# Side-chain changes in a nanobody against a HypC/HybG/HupF chaperone

The target was a HypC/HybG/HupF family hydrogenase formation chaperone from Desulfovibrionaceae.

Target sequence: MCLAIPVRVTECLPDSKAKVRVGEGETYMEVSTLLLPENVHVGDYLIVHAGFALRVLEPREAEESLKLFRQIAEQDGLSVNF

Starting nanobody, numbered sequentially along the chain: EVQLVESGGGLVQPGGSLRLSCAASGFTFSSSADSWVRQAPGKGLEWIGLISDDGDTKYNPSLKSLVTISRDNSKNTLYLQMNSLRAEDTATYYCAKLDWLYIGGGHYPSMMQWGQGTTVTVSS

The two are predicted to dock like this:
Amino acid sequence: MCLAIPVRVTECLPDSKAKVRVGEGETYMEVSTLLLPENVHVGDYLIVHAGFALRVLEPREAEESLKLFRQIAEQDGLSVNF
Amino acid sequence: EVQLVESGGGLVQPGGSLRLSCAASGFTFSSSADSWVRQAPGKGLEWIGLISDDGDTKYNPSLKSLVTISRDNSKNTLYLQMNSLRAEDTATYYCAKLDWLYIGGGHYPSMMQWGQGTTVTVSS
Repeated sequence: MCLAIPVRVTECLPDSKAKVRVGEGETYMEVSTLLLPENVHVGDYLIVHAGFALRVLEPREAEESLKLFRQIAEQDGLSVNF
Repeated sequence: EVQLVESGGGLVQPGGSLRLSCAASGFTFSSSADSWVRQAPGKGLEWIGLISDDGDTKYNPSLKSLVTISRDNSKNTLYLQMNSLRAEDTATYYCAKLDWLYIGGGHYPSMMQWGQGTTVTVSS
């Protein structure tokens, strides 16, 4: 089992890269899609580690992950942008 | 190889107490943050709480009065103490290694390494 904050593809880029939004916040990053078996599309949710997308999430999976990590962020007192 | 193994689950009466253990190996436990998560039958995951490497704890407020998380670095073991158990606390309980991703000035939790879980049944 593997849970990380989902990122959402906002733009597909050349050279196996994508611009993604972390959770539902205002933080954006560029990730490599090189390790994924198929092309990504705008709106896809991904699991990212060390700058690489590891897996495309089903929408329900992404929603459950966001709910869980929002619970953690609300209690941690640390600023988590999503 | 990172391994986490939960134990201590079983049948307990309502109002009872139980301590779960999580034996960790394959990483530097004293430098790790760790989390407990549970899943009731047919339900989604529910976060219980975490303990940081310095011993600081954070809890899900809906469970805070029922649970205490602790760790023993000399035994590489994470603990979950549960008290005043109710039928709705019936679930599979997992420990997970908590890693933080630092992105754009924010800290984002991830739990990529999980135990197999231990089952707690609260029934009269």

All structures and binding effects described here were predicted by computation, and none was measured in a laboratory.

## Trial 1: M111F

The M111F variant of the binder was predicted to keep about the same affinity. Met111, in the CDR3 loop, made a backbone-to-backbone hydrogen bond with target Leu3 and lay against target Phe69. Phenylalanine preserved both and added packing with target Leu3, Leu68 and Ile72, while binder Trp100 and His107 also gained contacts. The extra contacts brought no evident benefit, and methionine was retained.

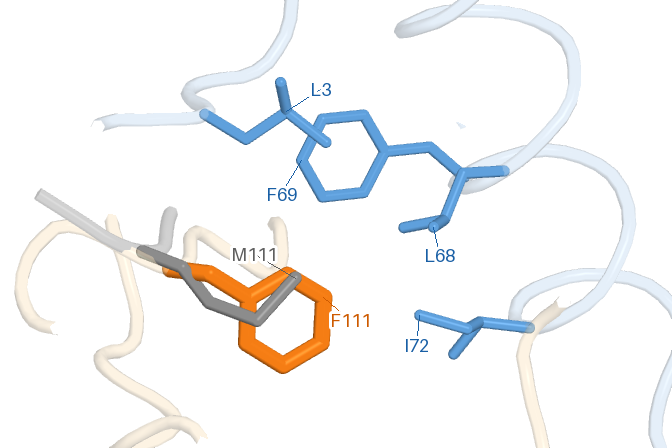
M111F is shown with the old side chain in gray, the new one in orange, and target Leu3, Leu68, Phe69 and Ile72 in blue. Dashes in these pictures mark polar contacts in a single prediction; the text goes by what most predictions agree on, which may be fewer bonds.

## Trial 2: S110I

The model indicated that S110I weakened the interface with the target. Ser110 of CDR3 rested against target Ala4, whereas the isoleucine variant could not be placed reliably. A larger, branched side chain may have been hard to fit there, and serine stayed.

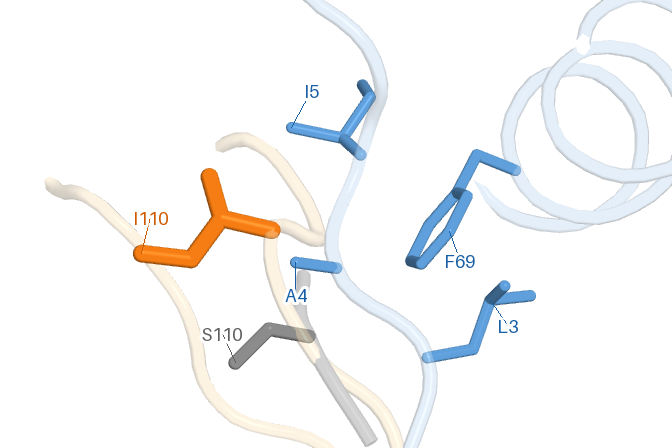
S110I is shown with target Leu3, Ala4, Ile5 and Phe69.

## Trial 3: Y108I

Predicted affinity for Y108I showed no real departure from the parent sequence. Tyr108 of CDR3 touched target Ile5, Val22, Val80 and Phe82, but isoleucine reached only Ile5. The contacts did not explain why this loss was tolerated. The change was not kept.

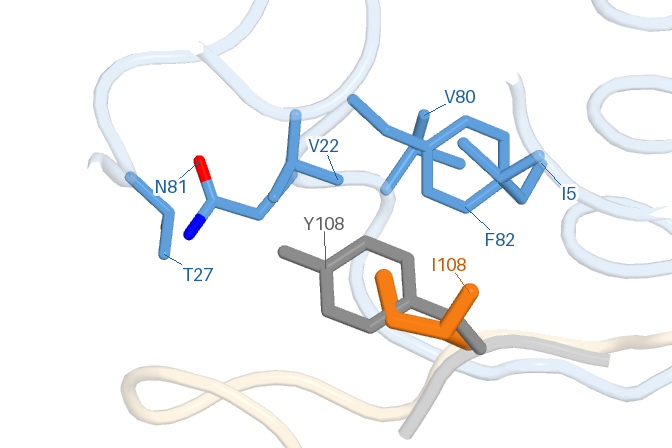
Y108I is shown with target Ile5, Val22, Thr27, Val80, Asn81 and Phe82.

## Trial 4: P109M

Binding after P109M was predicted to be weaker. Pro109 of CDR3 sat against target Phe69 and Ile72, both helical residues, and no dependable pose emerged with methionine. Proline restricts the backbone, so it may have provided a loop shape that a flexible hydrophobic residue could not. Proline was retained.

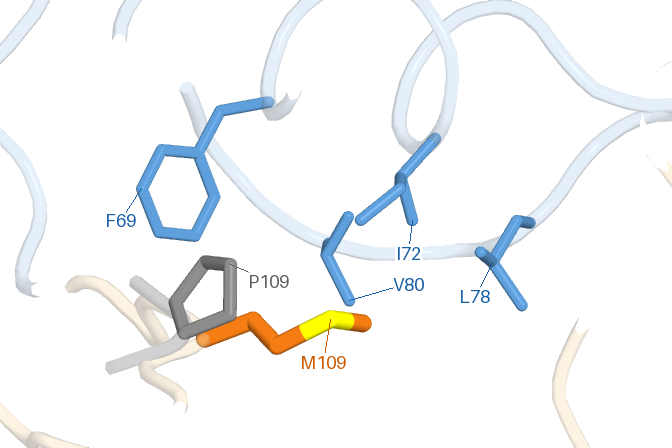
P109M is shown with target Phe69, Ile72, Leu78 and Val80.

## Trial 5: M111T

The M111T variant lost predicted affinity and was set aside. Its placement was too uncertain to show what became of the contacts from binder Met111 to target Leu3 and Phe69. Threonine is shorter and more polar than methionine or the tolerated phenylalanine, and probably suited this nonpolar surface less well.

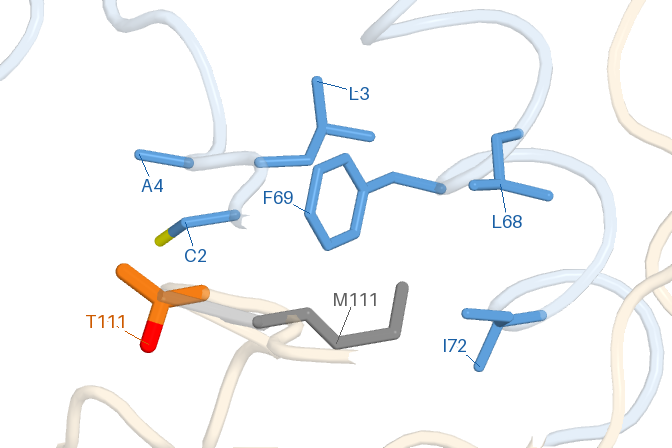
M111T is shown with target Cys2, Leu3, Ala4, Leu68, Phe69 and Ile72.

## Trial 6: S110V

According to the model, S110V weakened the interface. Valine, like isoleucine, gave no trustworthy pose to compare with the serine contact at target Ala4. Both replacements branch close to the backbone and lack a hydroxyl, so either crowding or lost polarity could have been responsible. The binder kept Ser110.

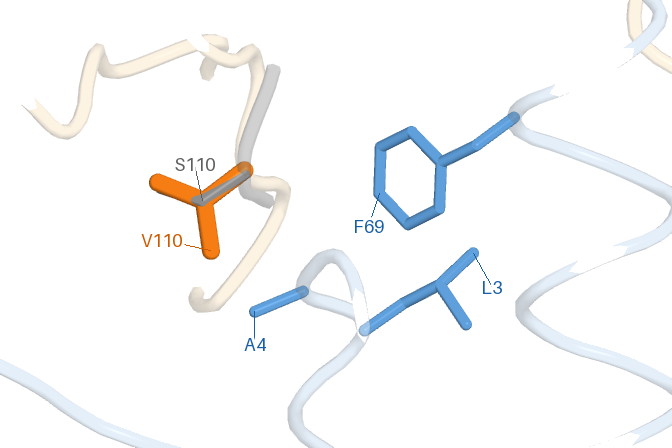
S110V is shown with target Leu3, Ala4 and Phe69.

## Trial 7: H107F

Computed affinity for H107F improved over the parent sequence. His107 of CDR3 only grazed target Leu78 and Val80, and phenylalanine made no consistent target contact. A less polar ring might have suited these hydrophobic neighbors, but the contacts did not account for the gain. H107F was carried forward into the parent sequence.

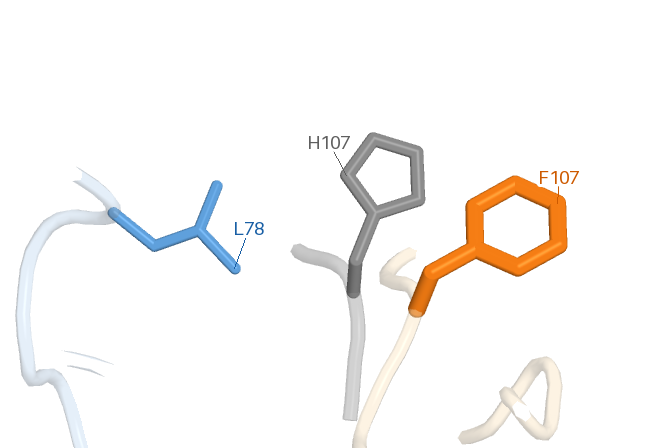
H107F is shown with target Leu78.

## Trial 8: M112L

Modelled binding after M112L was about the same. Methionine and leucine at this CDR3 position both lay against target Cys2, suggesting that either medium-sized hydrophobic side chain could serve. The parent sequence kept Met112.

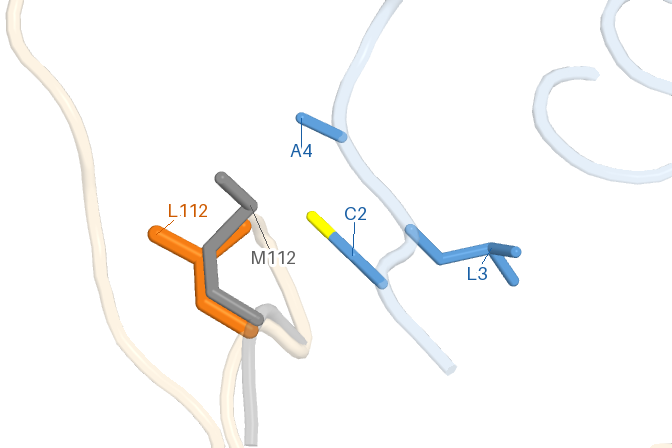
M112L is shown with target Cys2, Leu3 and Ala4.

## Trial 9: Y108T

The Y108T variant was predicted to lose affinity. In this parent sequence, binder Tyr108 spanned target Ile5, Val22 and Phe82, while threonine reached only Ile5 and Phe82. Isoleucine had earlier lost Val22 without penalty, so that contact alone was an insufficient explanation. Threonine's polarity or the new neighbor, binder Phe107, may have mattered. Tyrosine stayed.

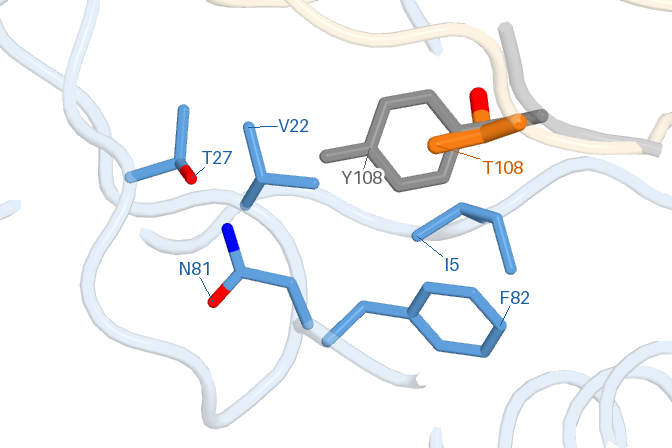
Y108T is shown with target Ile5, Val22, Thr27, Asn81 and Phe82.

## Trial 10: G106Y

In the model, G106Y strengthened the interface with the target. Gly106 of CDR3 had no persistent target contact, whereas tyrosine lay against Ser79 and Asn81 in a target loop. The broad ring plausibly supplied enough new surface to outweigh the loss of packing between binder Ile103 and target Met29. G106Y joined H107F in the parent sequence.

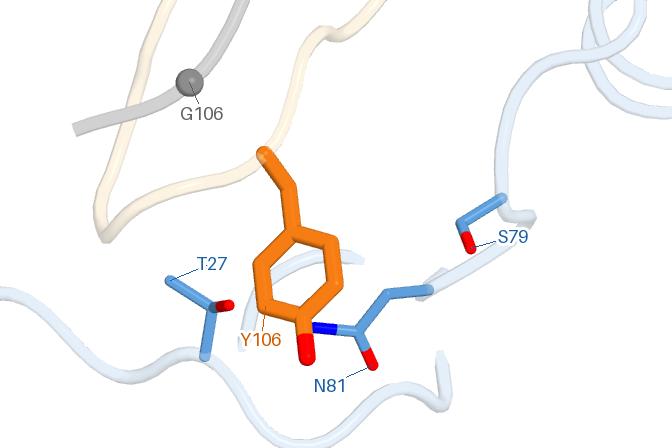
G106Y is shown with target Thr27, Ser79 and Asn81.

## Trial 11: M111Y

Predicted affinity for M111Y declined sharply from the parent sequence. The backbone hydrogen bond to target Leu3 and the packing with target Phe69 gave way to glancing contacts with target Cys2 and Leu3. Binder Trp100 and Tyr106 also lost contact with target Asp76 and Ser79, respectively. Since phenylalanine had been tolerated, albeit in an earlier parent sequence, the likely difficulty was fitting the extra hydroxyl into a nonpolar site. The change was discarded.

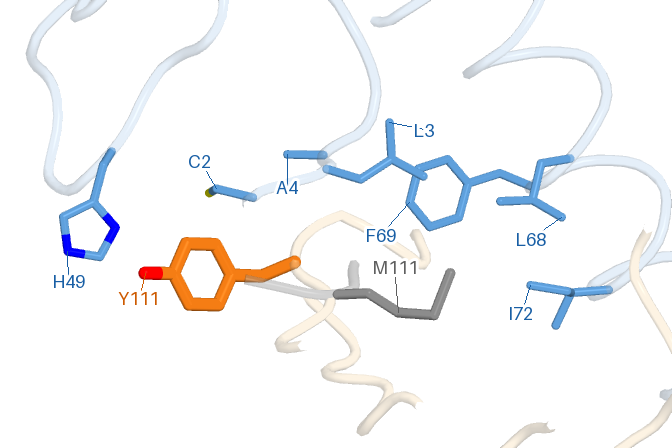
M111Y is shown with target residues including Cys2, Leu3 and Phe69.

## Trial 12: Y108L

Binding after Y108L was computed to be weaker. Binder Tyr108 now formed hydrogen bonds to target Thr27 and the backbone of target Asn81, besides touching target Ile5, Val22 and Phe82. Leucine kept only Ile5 and Phe82. Those hydrogen bonds were absent when isoleucine was tolerated, which may explain why an aliphatic replacement cost more here. Tyrosine was retained.

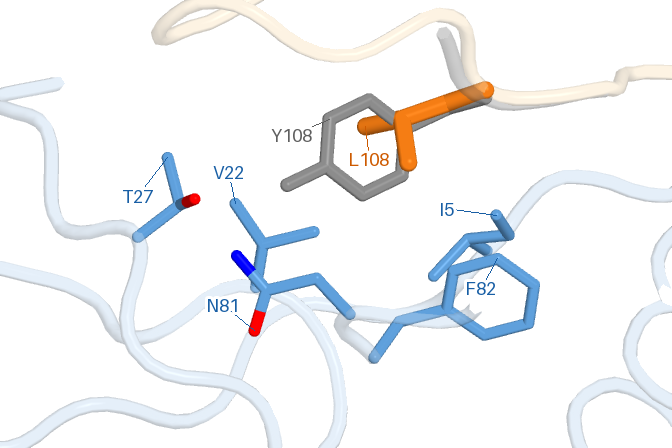
Y108L is shown with target Ile5, Val22, Thr27, Asn81 and Phe82.

## Trial 13: P109Q

The P109Q variant suffered a large loss of predicted affinity and was dropped. Binder Pro109 nestled among target Ile5, Phe69 and Phe82, but the glutamine variant had no reliable bound arrangement. A polar amide was probably a poor match for this hydrophobic cluster, and removing proline may also have loosened the loop.

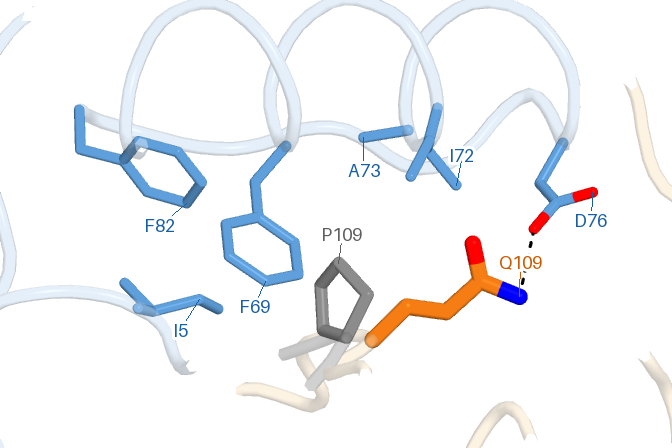
P109Q is shown with target Ile5, Phe69, Ile72, Ala73, Asp76 and Phe82.

## Trial 14: P109M

The model indicated that P109M, now made in the H107F+G106Y parent sequence, greatly weakened the interface. Proline's contacts with target Ile5, Phe69 and Phe82 were exchanged for an uncertain pose. With both polar and nonpolar replacements faring badly, proline's compact, rigid shape seemed more important than hydrophobicity alone. It remained in place.

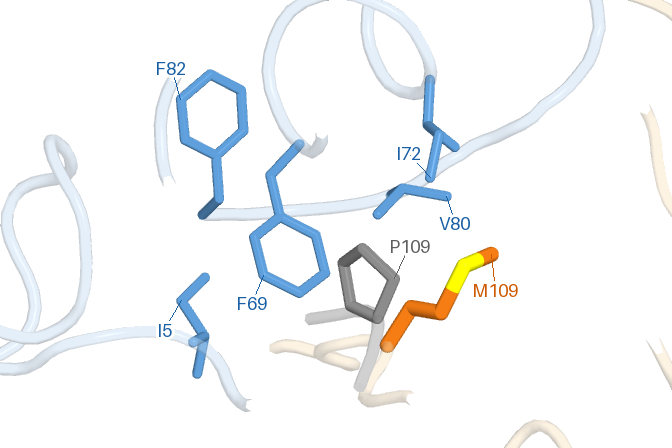
P109M is shown with target Ile5, Phe69, Ile72, Val80 and Phe82.

## Trial 15: W100N

Expected affinity for W100N fell below that of the parent sequence. Trp100 of CDR3 covered target Ile72, Asp76 and Leu78, whereas asparagine, presumably too short, held no lasting contact. Binder Tyr106 and Phe107 gained packing with target Val80, and Phe107 formed a backbone hydrogen bond with target Ser79, but these additions apparently did not compensate. Tryptophan stayed.

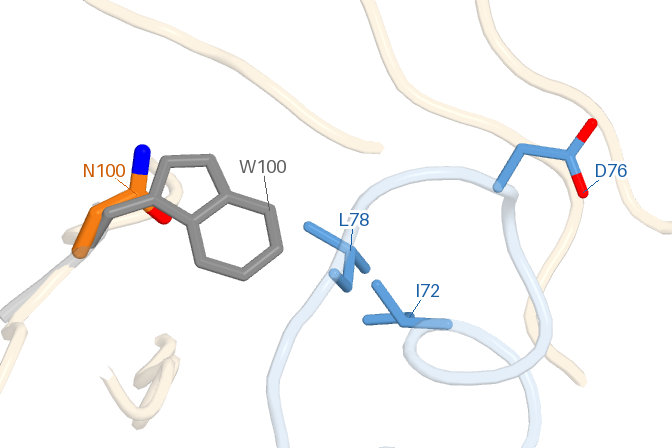
W100N is shown with target Ile72, Asp76 and Leu78.

## Trial 16: I103D

Predicted binding after I103D was weaker. Ile103 of CDR3 only brushed target Thr27 and Met29, and aspartate made no stable contact. Binder Tyr108 also lost its hydrogen bond to the backbone of target Asn81, suggesting that the charged residue disturbed the loop beyond its own position. The change was not kept.

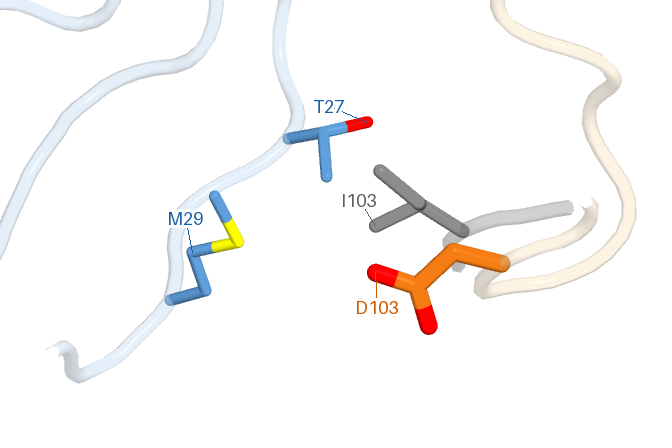
I103D is shown with target Thr27 and Met29.

## Trial 17: S52K

The S52K variant was predicted to gain affinity. Ser52 of CDR2 had no regular target contact, but the longer, positively charged lysine formed a salt bridge with Asp76 on a target helix. This pairing probably outweighed two lost contacts, from binder Trp100 to target Ile72 and from binder Pro109 to target Phe82. S52K was added to the parent sequence.

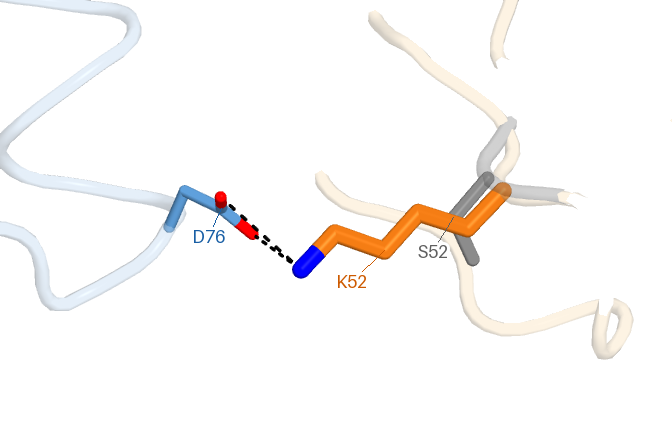
S52K is shown with target Asp76.

## Trial 18: Y59F

In the model, Y59F left the interface with the target essentially intact. Both rings at this CDR2 position only skimmed target Gln75, so the tyrosine hydroxyl appeared to contribute little. The parent sequence kept Tyr59.

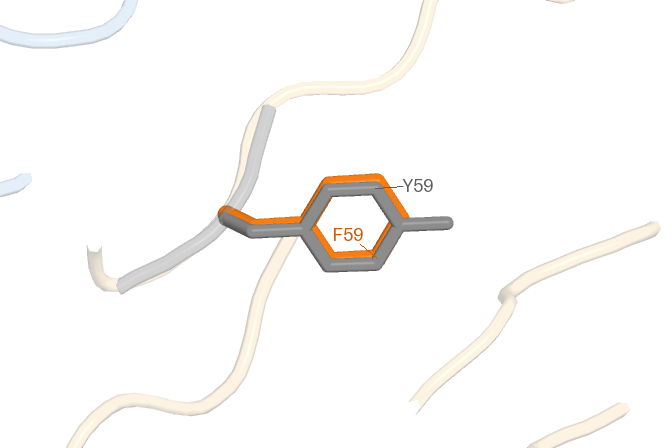
Y59F is shown, with no target residue close enough to be drawn.

## Trial 19: D34M

Computed affinity for D34M stayed about level with the parent sequence. Neither aspartate nor methionine at this CDR1 position engaged the target consistently, which probably explained why removing a charge mattered so little. The change was not carried forward.

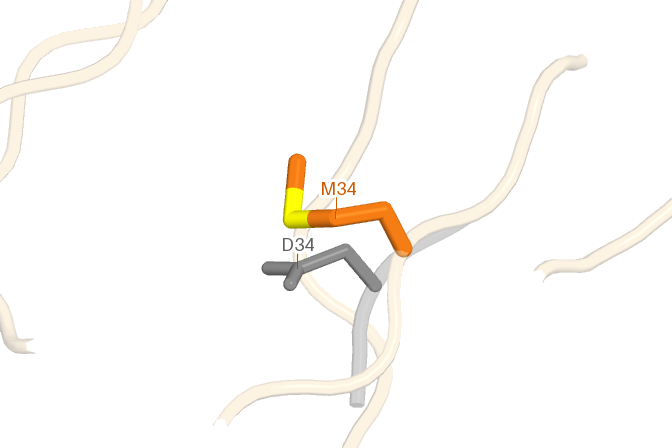
D34M is shown, with no target residue near enough to appear.

## The best-ranked design

The best design carried S52K+G106Y+H107F and ranked far above the starting nanobody in predicted binding, with a confidently modelled interface.

Final sequence: EVQLVESGGGLVQPGGSLRLSCAASGFTFSSSADSWVRQAPGKGLEWIGLIKDDGDTKYNPSLKSLVTISRDNSKNTLYLQMNSLRAEDTATYYCAKLDWLYIGGYFYPSMMQWGQGTTVTVSS

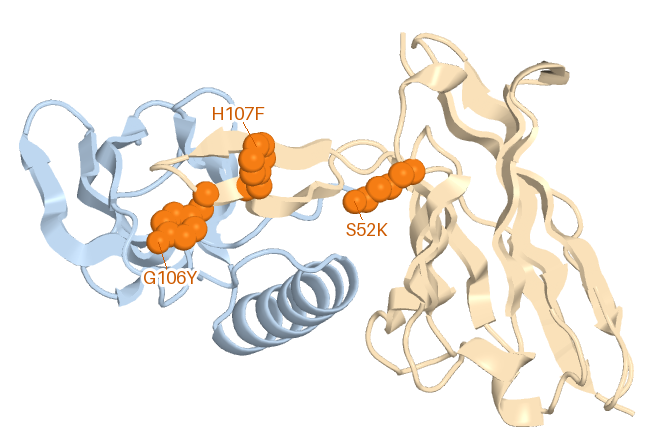
The final complex is shown with the target in pale blue, the binder in pale orange and the side chains of S52K+G106Y+H107F as orange spheres.

## What the predictions favored against this target

CDR3 carried much of the modelled interface. The predictions favored tyrosine at binder position 108, combining hydrophobic packing with hydrogen bonds to target Thr27 and Asn81, followed by rigid proline at 109 and small serine at 110. Position 111, whose backbone paired with target Leu3, accepted nonpolar methionine or phenylalanine, and position 112 accepted methionine or leucine. In the binder framework, Trp47 lay along target Leu68, Gln71, Ile72 and Gln75, and Trp114 covered target Met1 and Leu3, although neither tryptophan was varied.

Around this core, predicted binding benefited from aromatic residues at binder positions 106 and 107, beside the target's C-terminal loop, and from lysine at 52, opposite target Asp76. The predictions argued against replacing binder Pro109 or placing branched hydrophobic residues at 110, hydroxyl-bearing residues at 111, threonine or leucine at 108, a small polar residue at 100, or aspartate at 103.